# Minibinder variants against Internal virion protein A

Target, Internal virion protein A: MIKAQIVPATAEHIEAIIPLVRQADIDEFLATNGWSPRRVLETGLRTSTFCCAGLINGEVVTVFGVAPASMIGGSGIPWLVGTDALEKYQRTFLRRCGKVVNAMLTVYPYLENYVDARNHTARIWLHWLGFTIDEPQPYGIKNLPFHRFHMERK

Starting binder: MIDVYKSEAKKLGDGSAATLFFTIDGSSYITLANRRYRDGESEFDLYAYRTDDDDDDLSDDDLAELREIAQEILDEFEAEYAAAQAAQ

Predicted complex (target, then binder):
């Protein structure tokens, strides 16, 4: 039986996930701003309105959250760092993430971020979760193709 | 009974938001709550969901208690924020 849980993220979850981060996510961070997984995760934990770890049978498979786009409010920046194990359990993950997205929309009437066009699995997940995915455009420090994705509270 | 084992609050625009992690009888839940101020009135929104299973809605009594808890957390945060601003 698969036991899936969402818990508050901790520094211990960050240490545990760092060696497990999907290569596509690592490549995306490098293309965005050159950040390591550690910097992304530690910044996310510090700056997000909430930050959670996803566990499968007690093992961390993802860390995710939403950060404010500005001090004015209204727009939130959803983010997720995943593992290969997350892909294995993606059906369970996506059922739980639908509720998380609804919670984010309670606080942020507009959600937006960018996903690397090469990060095919993440693009599929975003579509499944109901995000609108725009045509690709140059983005980040390497000017590689990224898709803006967004959702608005109904 | 509702056991909040972690909560966080942050400034959000002209209002504030809180995240609560809690249990009821061993089941795990998350609540996000948001309070905004418009035209001298406050608006409060709350969304709660279970995190360790796909099912089980919270009872109306549980939701009422959560609304009270979340508003107390936001009240304390906003008071601390205002005091910090005045100390600048």
């Amino acid at each position: 039986m698969i036991k899936a849980q969402i818990v508050p993220a901790t520094a211990e979850h960050i240490e545990a996930i760092i060696p497990l981060v999907r290569q596509a996510d690592i490549d995306e961070f490098l293309a965005t701003n050159g950040w390591s997984p550690r910097r992304v995760l530690e910044t996310g934990l510090r700056t997000s309105t909430f930050c959670c770890a996803g566990l499968i049978n007690g093992e961390v498979v993802t860390v995710f959250g939403v950060a404010p786009a500005s001090m004015i409010g209204g727009s939130g920046i959803p983010w997720l760092v995943g593992t290969d194990a997350l892909e294995k359990y993606q059906r369970t993950f996506l059922r739980r993430c639908g509720k998380v997205v609804n919670a984010m929309l309670t606080v942020y009437p507009y959600l937006e971020n960018y996903v690397d066009a090469r990060n095919h699995t993440a693009r599929i997940w975003l579509h499944w979760l109901g995000f609108t995915i725009d045509e690709p455009q140059p983005y980040g420090i390497k000017n590689l193709p990224f898709h803006r994705f967004h959702m608005e509270r109904k | 009974m509702i056991d909040v084992y972690k909560s966080e609050a942050k400034k959000l625009g002209d209002g504030s938001a809180a995240t609560l992690f809690f249990t009821i009888d061993g089941s795990s839940y998350i609540t996000l709550a948001n309070r905004r101020y418009r035209d001298g009135e406050s608006e409060f929104d709350l969304y709660a969901y279970r995190t360790d299973d796909d099912d089980d809605d919270l009872s109306d009594d549980d939701l009422a208690e959560l609304r009270e808890i979340a508003q107390e957390i936001l009240d304390e945060f906003e008071a601390e924020y205002a005091a910090a601003q005045a100390a600048q």

All structures and outcomes here are model predictions, untested by experiment.

## 1. L12W and Y47H

With L12W in strand 1 and Y47H in strand 4, the binder was predicted to bind much more weakly than the start. Its L12 had rested against target V107 and Y108, and its Y47 against target K99, N102, A103 and T106. The variant could not be placed reliably, and neither edit could be blamed alone.

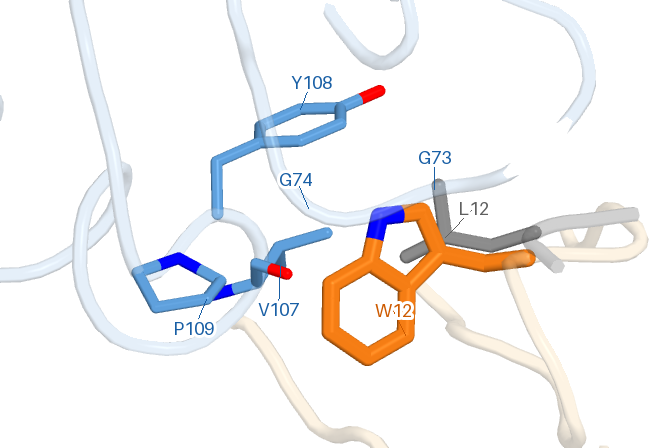
L12W near target V107 and Y108, with the old side chain gray, the new one orange and target residues blue. These views use one predicted model apiece and draw its polar contacts as dashes; the text follows the consensus of the predictions, so the two can differ.

## 2. Y49E and T51M

Pairing Y49E in strand 4 with the loop edit T51M sharply reduced predicted binding. Binder Y49 had covered target K99, V100 and A103, while binder T51 made backbone hydrogen bonds with target I6 and R96. No dependable complex emerged. A carboxylate may suit that largely nonpolar patch poorly, though methionine could also have contributed.

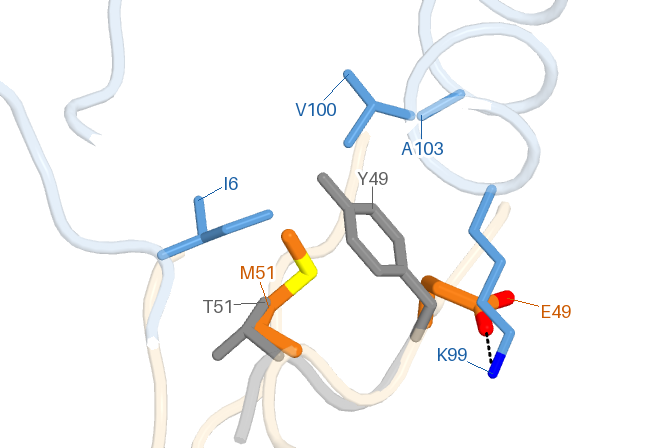
Y49E and T51M with target I6, K99, V100 and A103.

## 3. N34V

The strand 3 edit N34V outperformed the start in silico and became the running best. Asparagine had hydrogen-bonded to the backbone of target T106 and touched target V107; valine lay against T106 instead. Its preference for strands and its nonpolar surface plausibly outweighed losing both that bond and the packing between binder D54 and target R95.

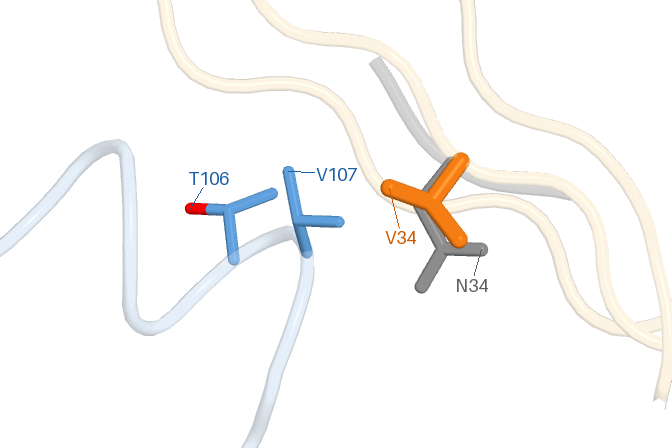
N34V beside target T106 and V107.

## 4. K10H and T51L

Predicted binding was much weaker with K10H and T51L than for the running best. In strand 1, binder K10 had hydrogen-bonded to the target backbone at R46 and S48, as binder T51 had at target I6. Histidine's shorter reach or leucine's lack of a hydroxyl might matter, but the variant's placement was too uncertain to tell.

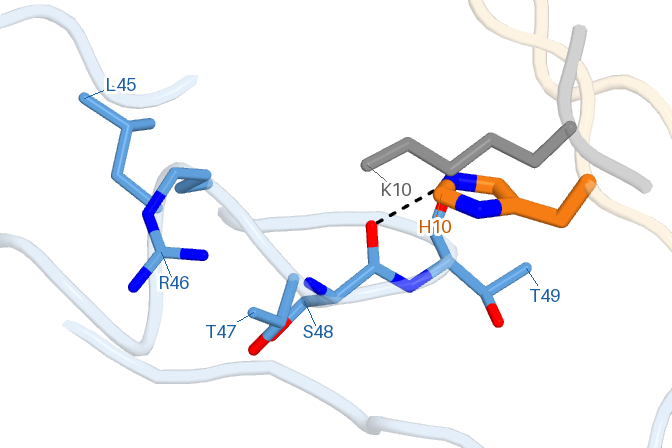
K10H alongside target residues L45 through T49.

## 5. D54N

The loop edit D54N was expected to hurt badly. Aspartate had formed salt bridges with target R95 and R96, and the variant found no convincing binding mode. Because asparagine keeps nearly the same shape, the missing negative charge was the likely cause.

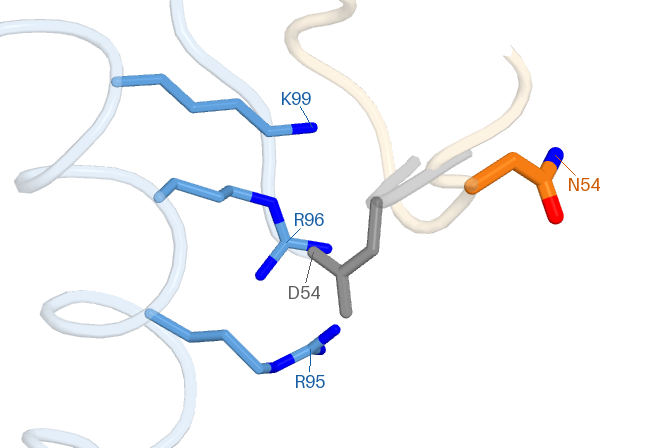
D54N with target R95, R96 and K99.

## 6. D52M and D54Y

Together, the loop edits D52M and D54Y underperformed by a wide margin in silico. Binder D52 had only grazed target A4 and R96, whereas binder D54 paired with both target arginines. New contacts could not be assigned, but losing the charge at position 54 may have been enough, as in trial 5.

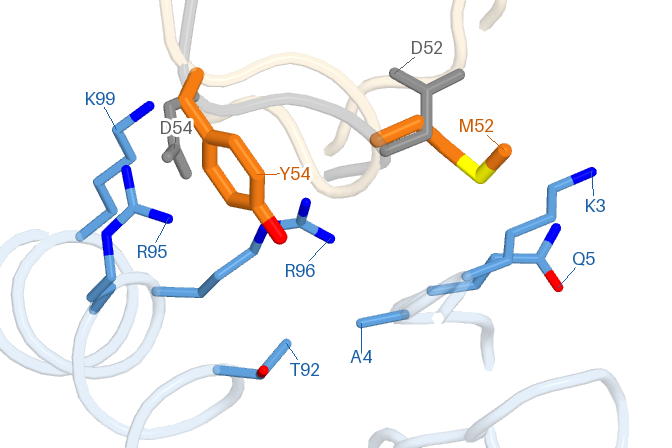
D52M and D54Y laid onto the earlier design's pose, near target A4, R95, R96 and K99.

## 7. D45K and Y47K

Two lysines in strand 4, D45K and Y47K, reduced predicted binding. The salt bridge from binder D45 to target R153 gave way to neighboring positive charges. Binder K47 merely brushed target T106, where tyrosine had spanned the helix face, and binder Y49 lost touch with target V100. Repulsion and poorer packing could each have contributed.

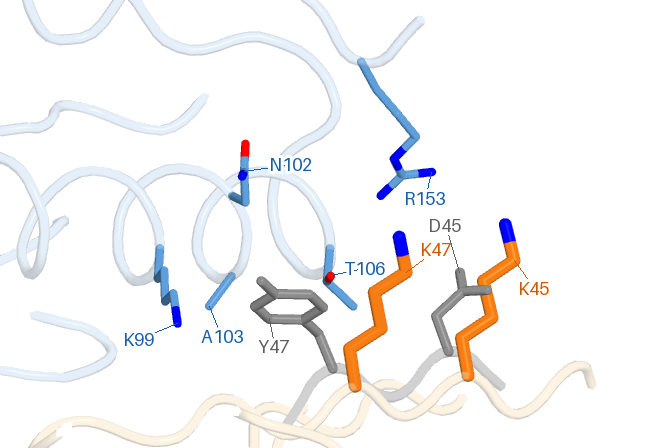
D45K and Y47K with target K99, N102, A103, T106 and R153.

## 8. Y47M

The Y47M variant was predicted to bind far more weakly. Tyrosine's contacts along the target helix, from K99 to T106, had no reliably modelled replacement. A flexible nonpolar chain was apparently not enough here.

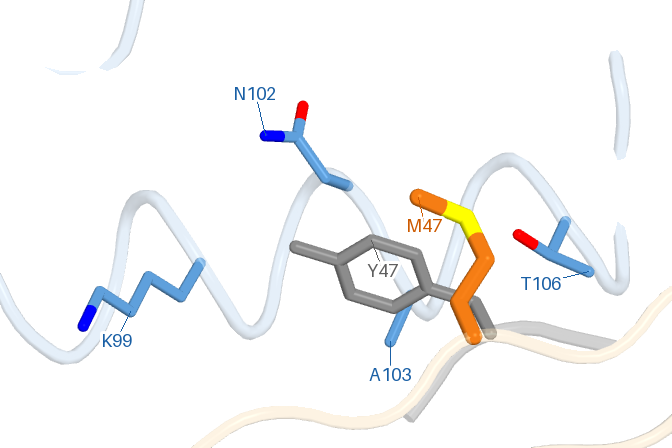
Y47M facing target K99, N102, A103 and T106.

## 9. Y5W and L32K

Predicted binding fell steeply with Y5W in strand 1 and L32K in strand 3. Binder Y5 had touched target P8, and binder L32 had sat among target F50, A103 and V107. Burying lysine in that hydrophobic patch would probably be costly, although the complex was uncertain and tryptophan's share unknown.

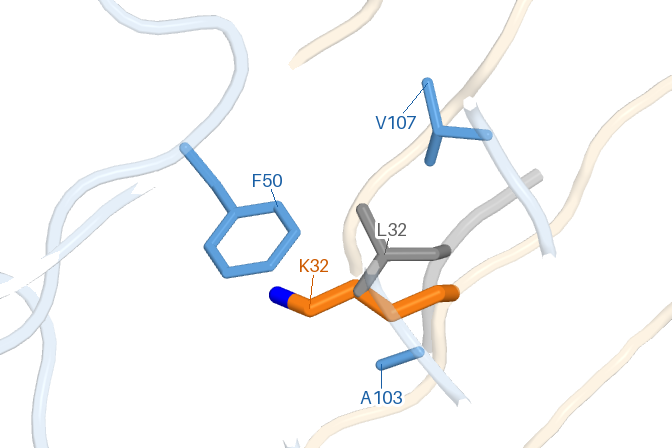
L32K with target F50, A103 and V107.

## 10. Y47F

In silico, Y47F greatly underperformed the running best. Phenylalanine kept the ring that had lain along the target helix, yet no trustworthy arrangement resulted. This pointed to a role for the hydroxyl, which tyrosine's packing contacts at this stage did not explain.

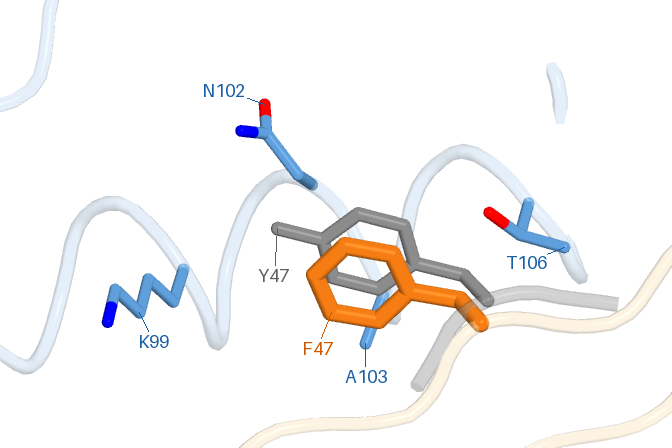
Y47F beside target K99, N102, A103 and T106.

## 11. F21Y

F21Y, in strand 2, was expected to hurt binding. Phenylalanine had nestled against target V7, P8 and C52; the tyrosine variant could not be positioned with confidence. The added hydroxyl may have been crowded or left without a partner on this nonpolar surface.

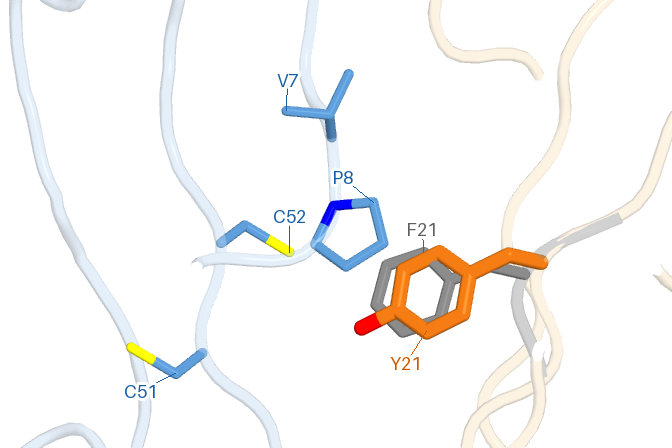
F21Y near target V7, P8 and C52.

## 12. R36K and D56K

Combining R36K in strand 3 with the loop edit D56K left predicted binding far weaker. Binder R36 had hydrogen-bonded to the backbone of target V107, and binder D56 had formed a salt bridge with target K99. Charge reversal was a plausible culprit, but the edits were not separated and the new geometry was unclear.

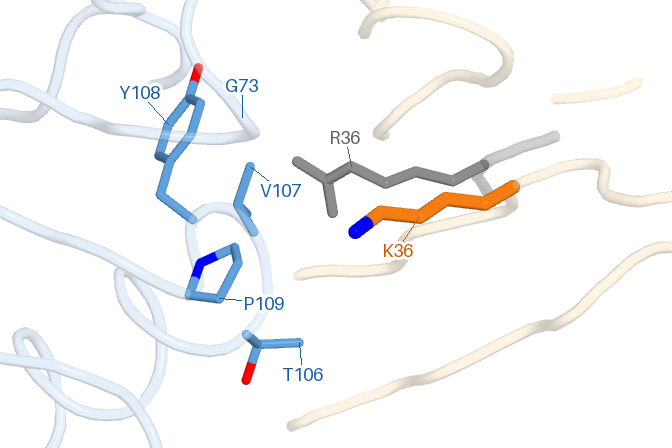
R36K with target G73 and T106 through P109.

## 13. R50E

The strand 4 edit R50E greatly reduced predicted binding. Arginine had made only glancing contact with target K99, and the variant had no well-defined position on the target. The contacts did not account for so large a loss.

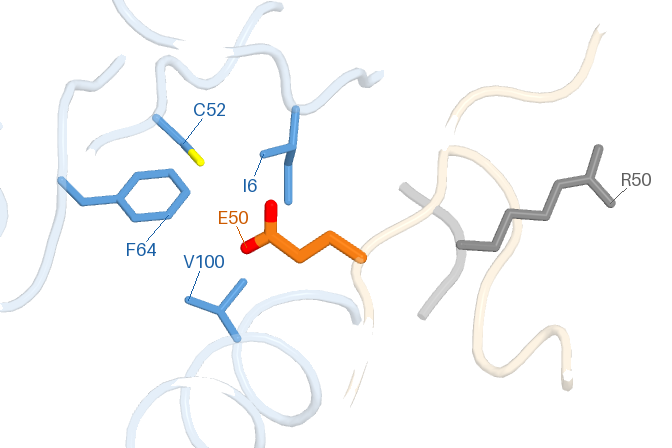
R50E laid onto the earlier design's pose, with target I6, C52, F64 and V100.

## 14. D56L

With D56L, the binder was predicted to bind much more weakly. Leucine could not reproduce aspartate's salt bridge to target K99, and the complex became uncertain. As at position 54, the binder's loop seemed to need negative charge opposite this basic helix.

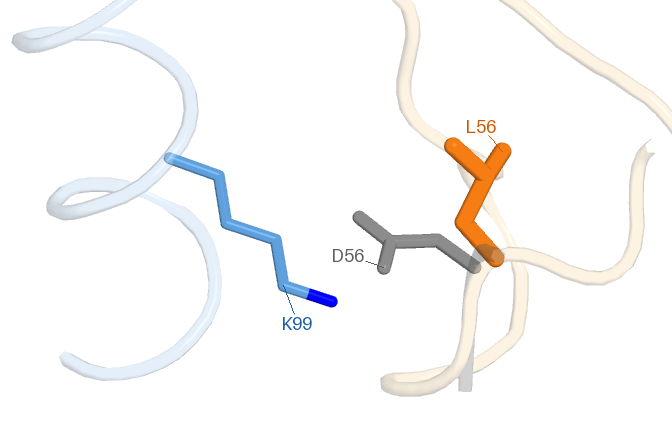
D56L beside target K99.

## 15. L32V

L32V was predicted to bind far more tightly, and it joined N34V in the running best. Valine kept leucine's contacts with target F50, A103 and V107 and added target T106. A compact, nonpolar, β-branched residue may have steadied strand 3 and let it sit closer to the target helix.

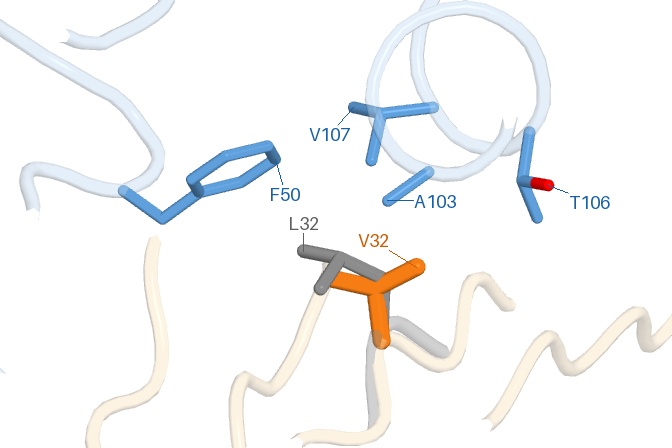
L32V among target F50, A103, T106 and V107.

## 16. K6F and I30M

Predicted binding improved with K6F in strand 1 and I30M in strand 3, and both were carried forward. Binder F6 met target P8, as lysine had. Binder M30 settled against target F50 and C52, where isoleucine had only skimmed target I6 and C52, and binder F21 traded target C52 for I6. An aromatic ring on proline and methionine's longer reach could both have helped, but neither was tried alone.

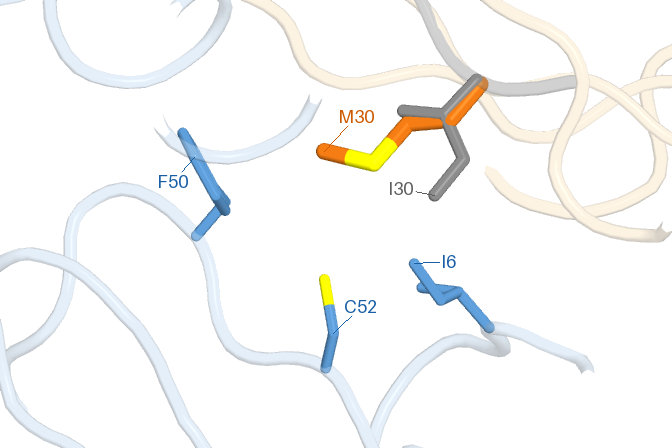
I30M with target I6, F50 and C52.

## 17. K10Y and T51W

The pair K10Y and T51W underperformed heavily in silico. At binder position 10, the hydrogen bond moved from the backbone of target S48 to that of target T49. Binder W51 lay against target Q5, giving up threonine's packing and backbone pairing with target I6. Binder D54 also lost its packing against target R95 and its salt bridge to target R96. The bulky indole may have displaced the loop, though K10Y could not be cleared.

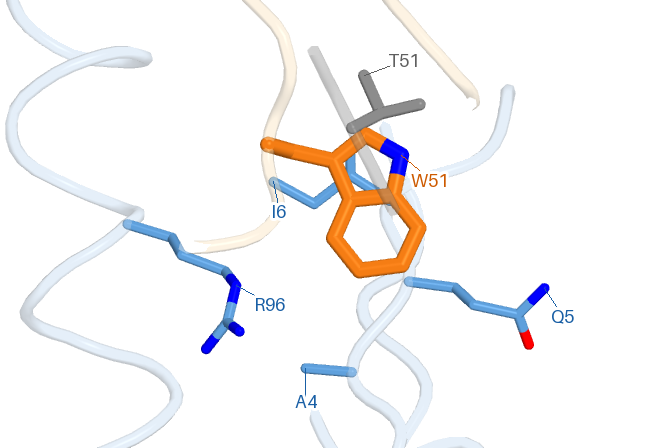
T51W near target A4, Q5, I6 and R96.

## What the target wants from a binder

The best design overall carried K6F, I30M, L32V and N34V. Its predicted binding was far stronger than the start's, with a confidently modelled interface.

Final binder: MIDVYFSEAKKLGDGSAATLFFTIDGSSYMTVAVRRYRDGESEFDLYAYRTDDDDDDLSDDDLAELREIAQEILDEFEAEYAAAQAAQ

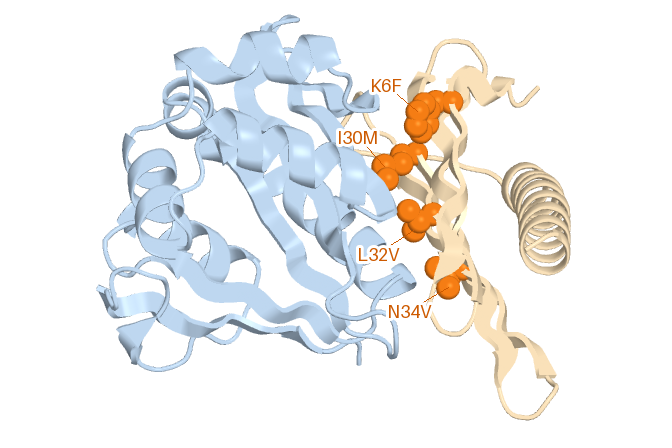
The whole final complex, with the target pale blue, the binder pale orange and side chains that differ from the start as orange spheres.

The predictions favor a nonpolar sheet face, with compact valines at binder positions 32 and 34 against the target patch around F50, A103, T106 and V107. Nearby, they favor phenylalanine over tyrosine at binder position 21 and, as a pair, binder F6 and M30 against target P8, F50 and C52.

Along the target helix, they favor tyrosine at binder position 47. In the final complex it hydrogen-bonded to target N102, a possible reason why even phenylalanine fell short. Binder Y49, L12, K10 and T51 also carried contacts that seem worth keeping, although each was changed only alongside another edit.

Opposite the target's positive charges, the predictions favor acidic binder residues: D54 for target R95 and R96, D56 near target K99 and, less certainly, D45 for target R153. They argue against neutralizing the loop aspartates or making binder R50 acidic and, from paired edits only, against charge in the nonpolar face or bulk at binder position 51.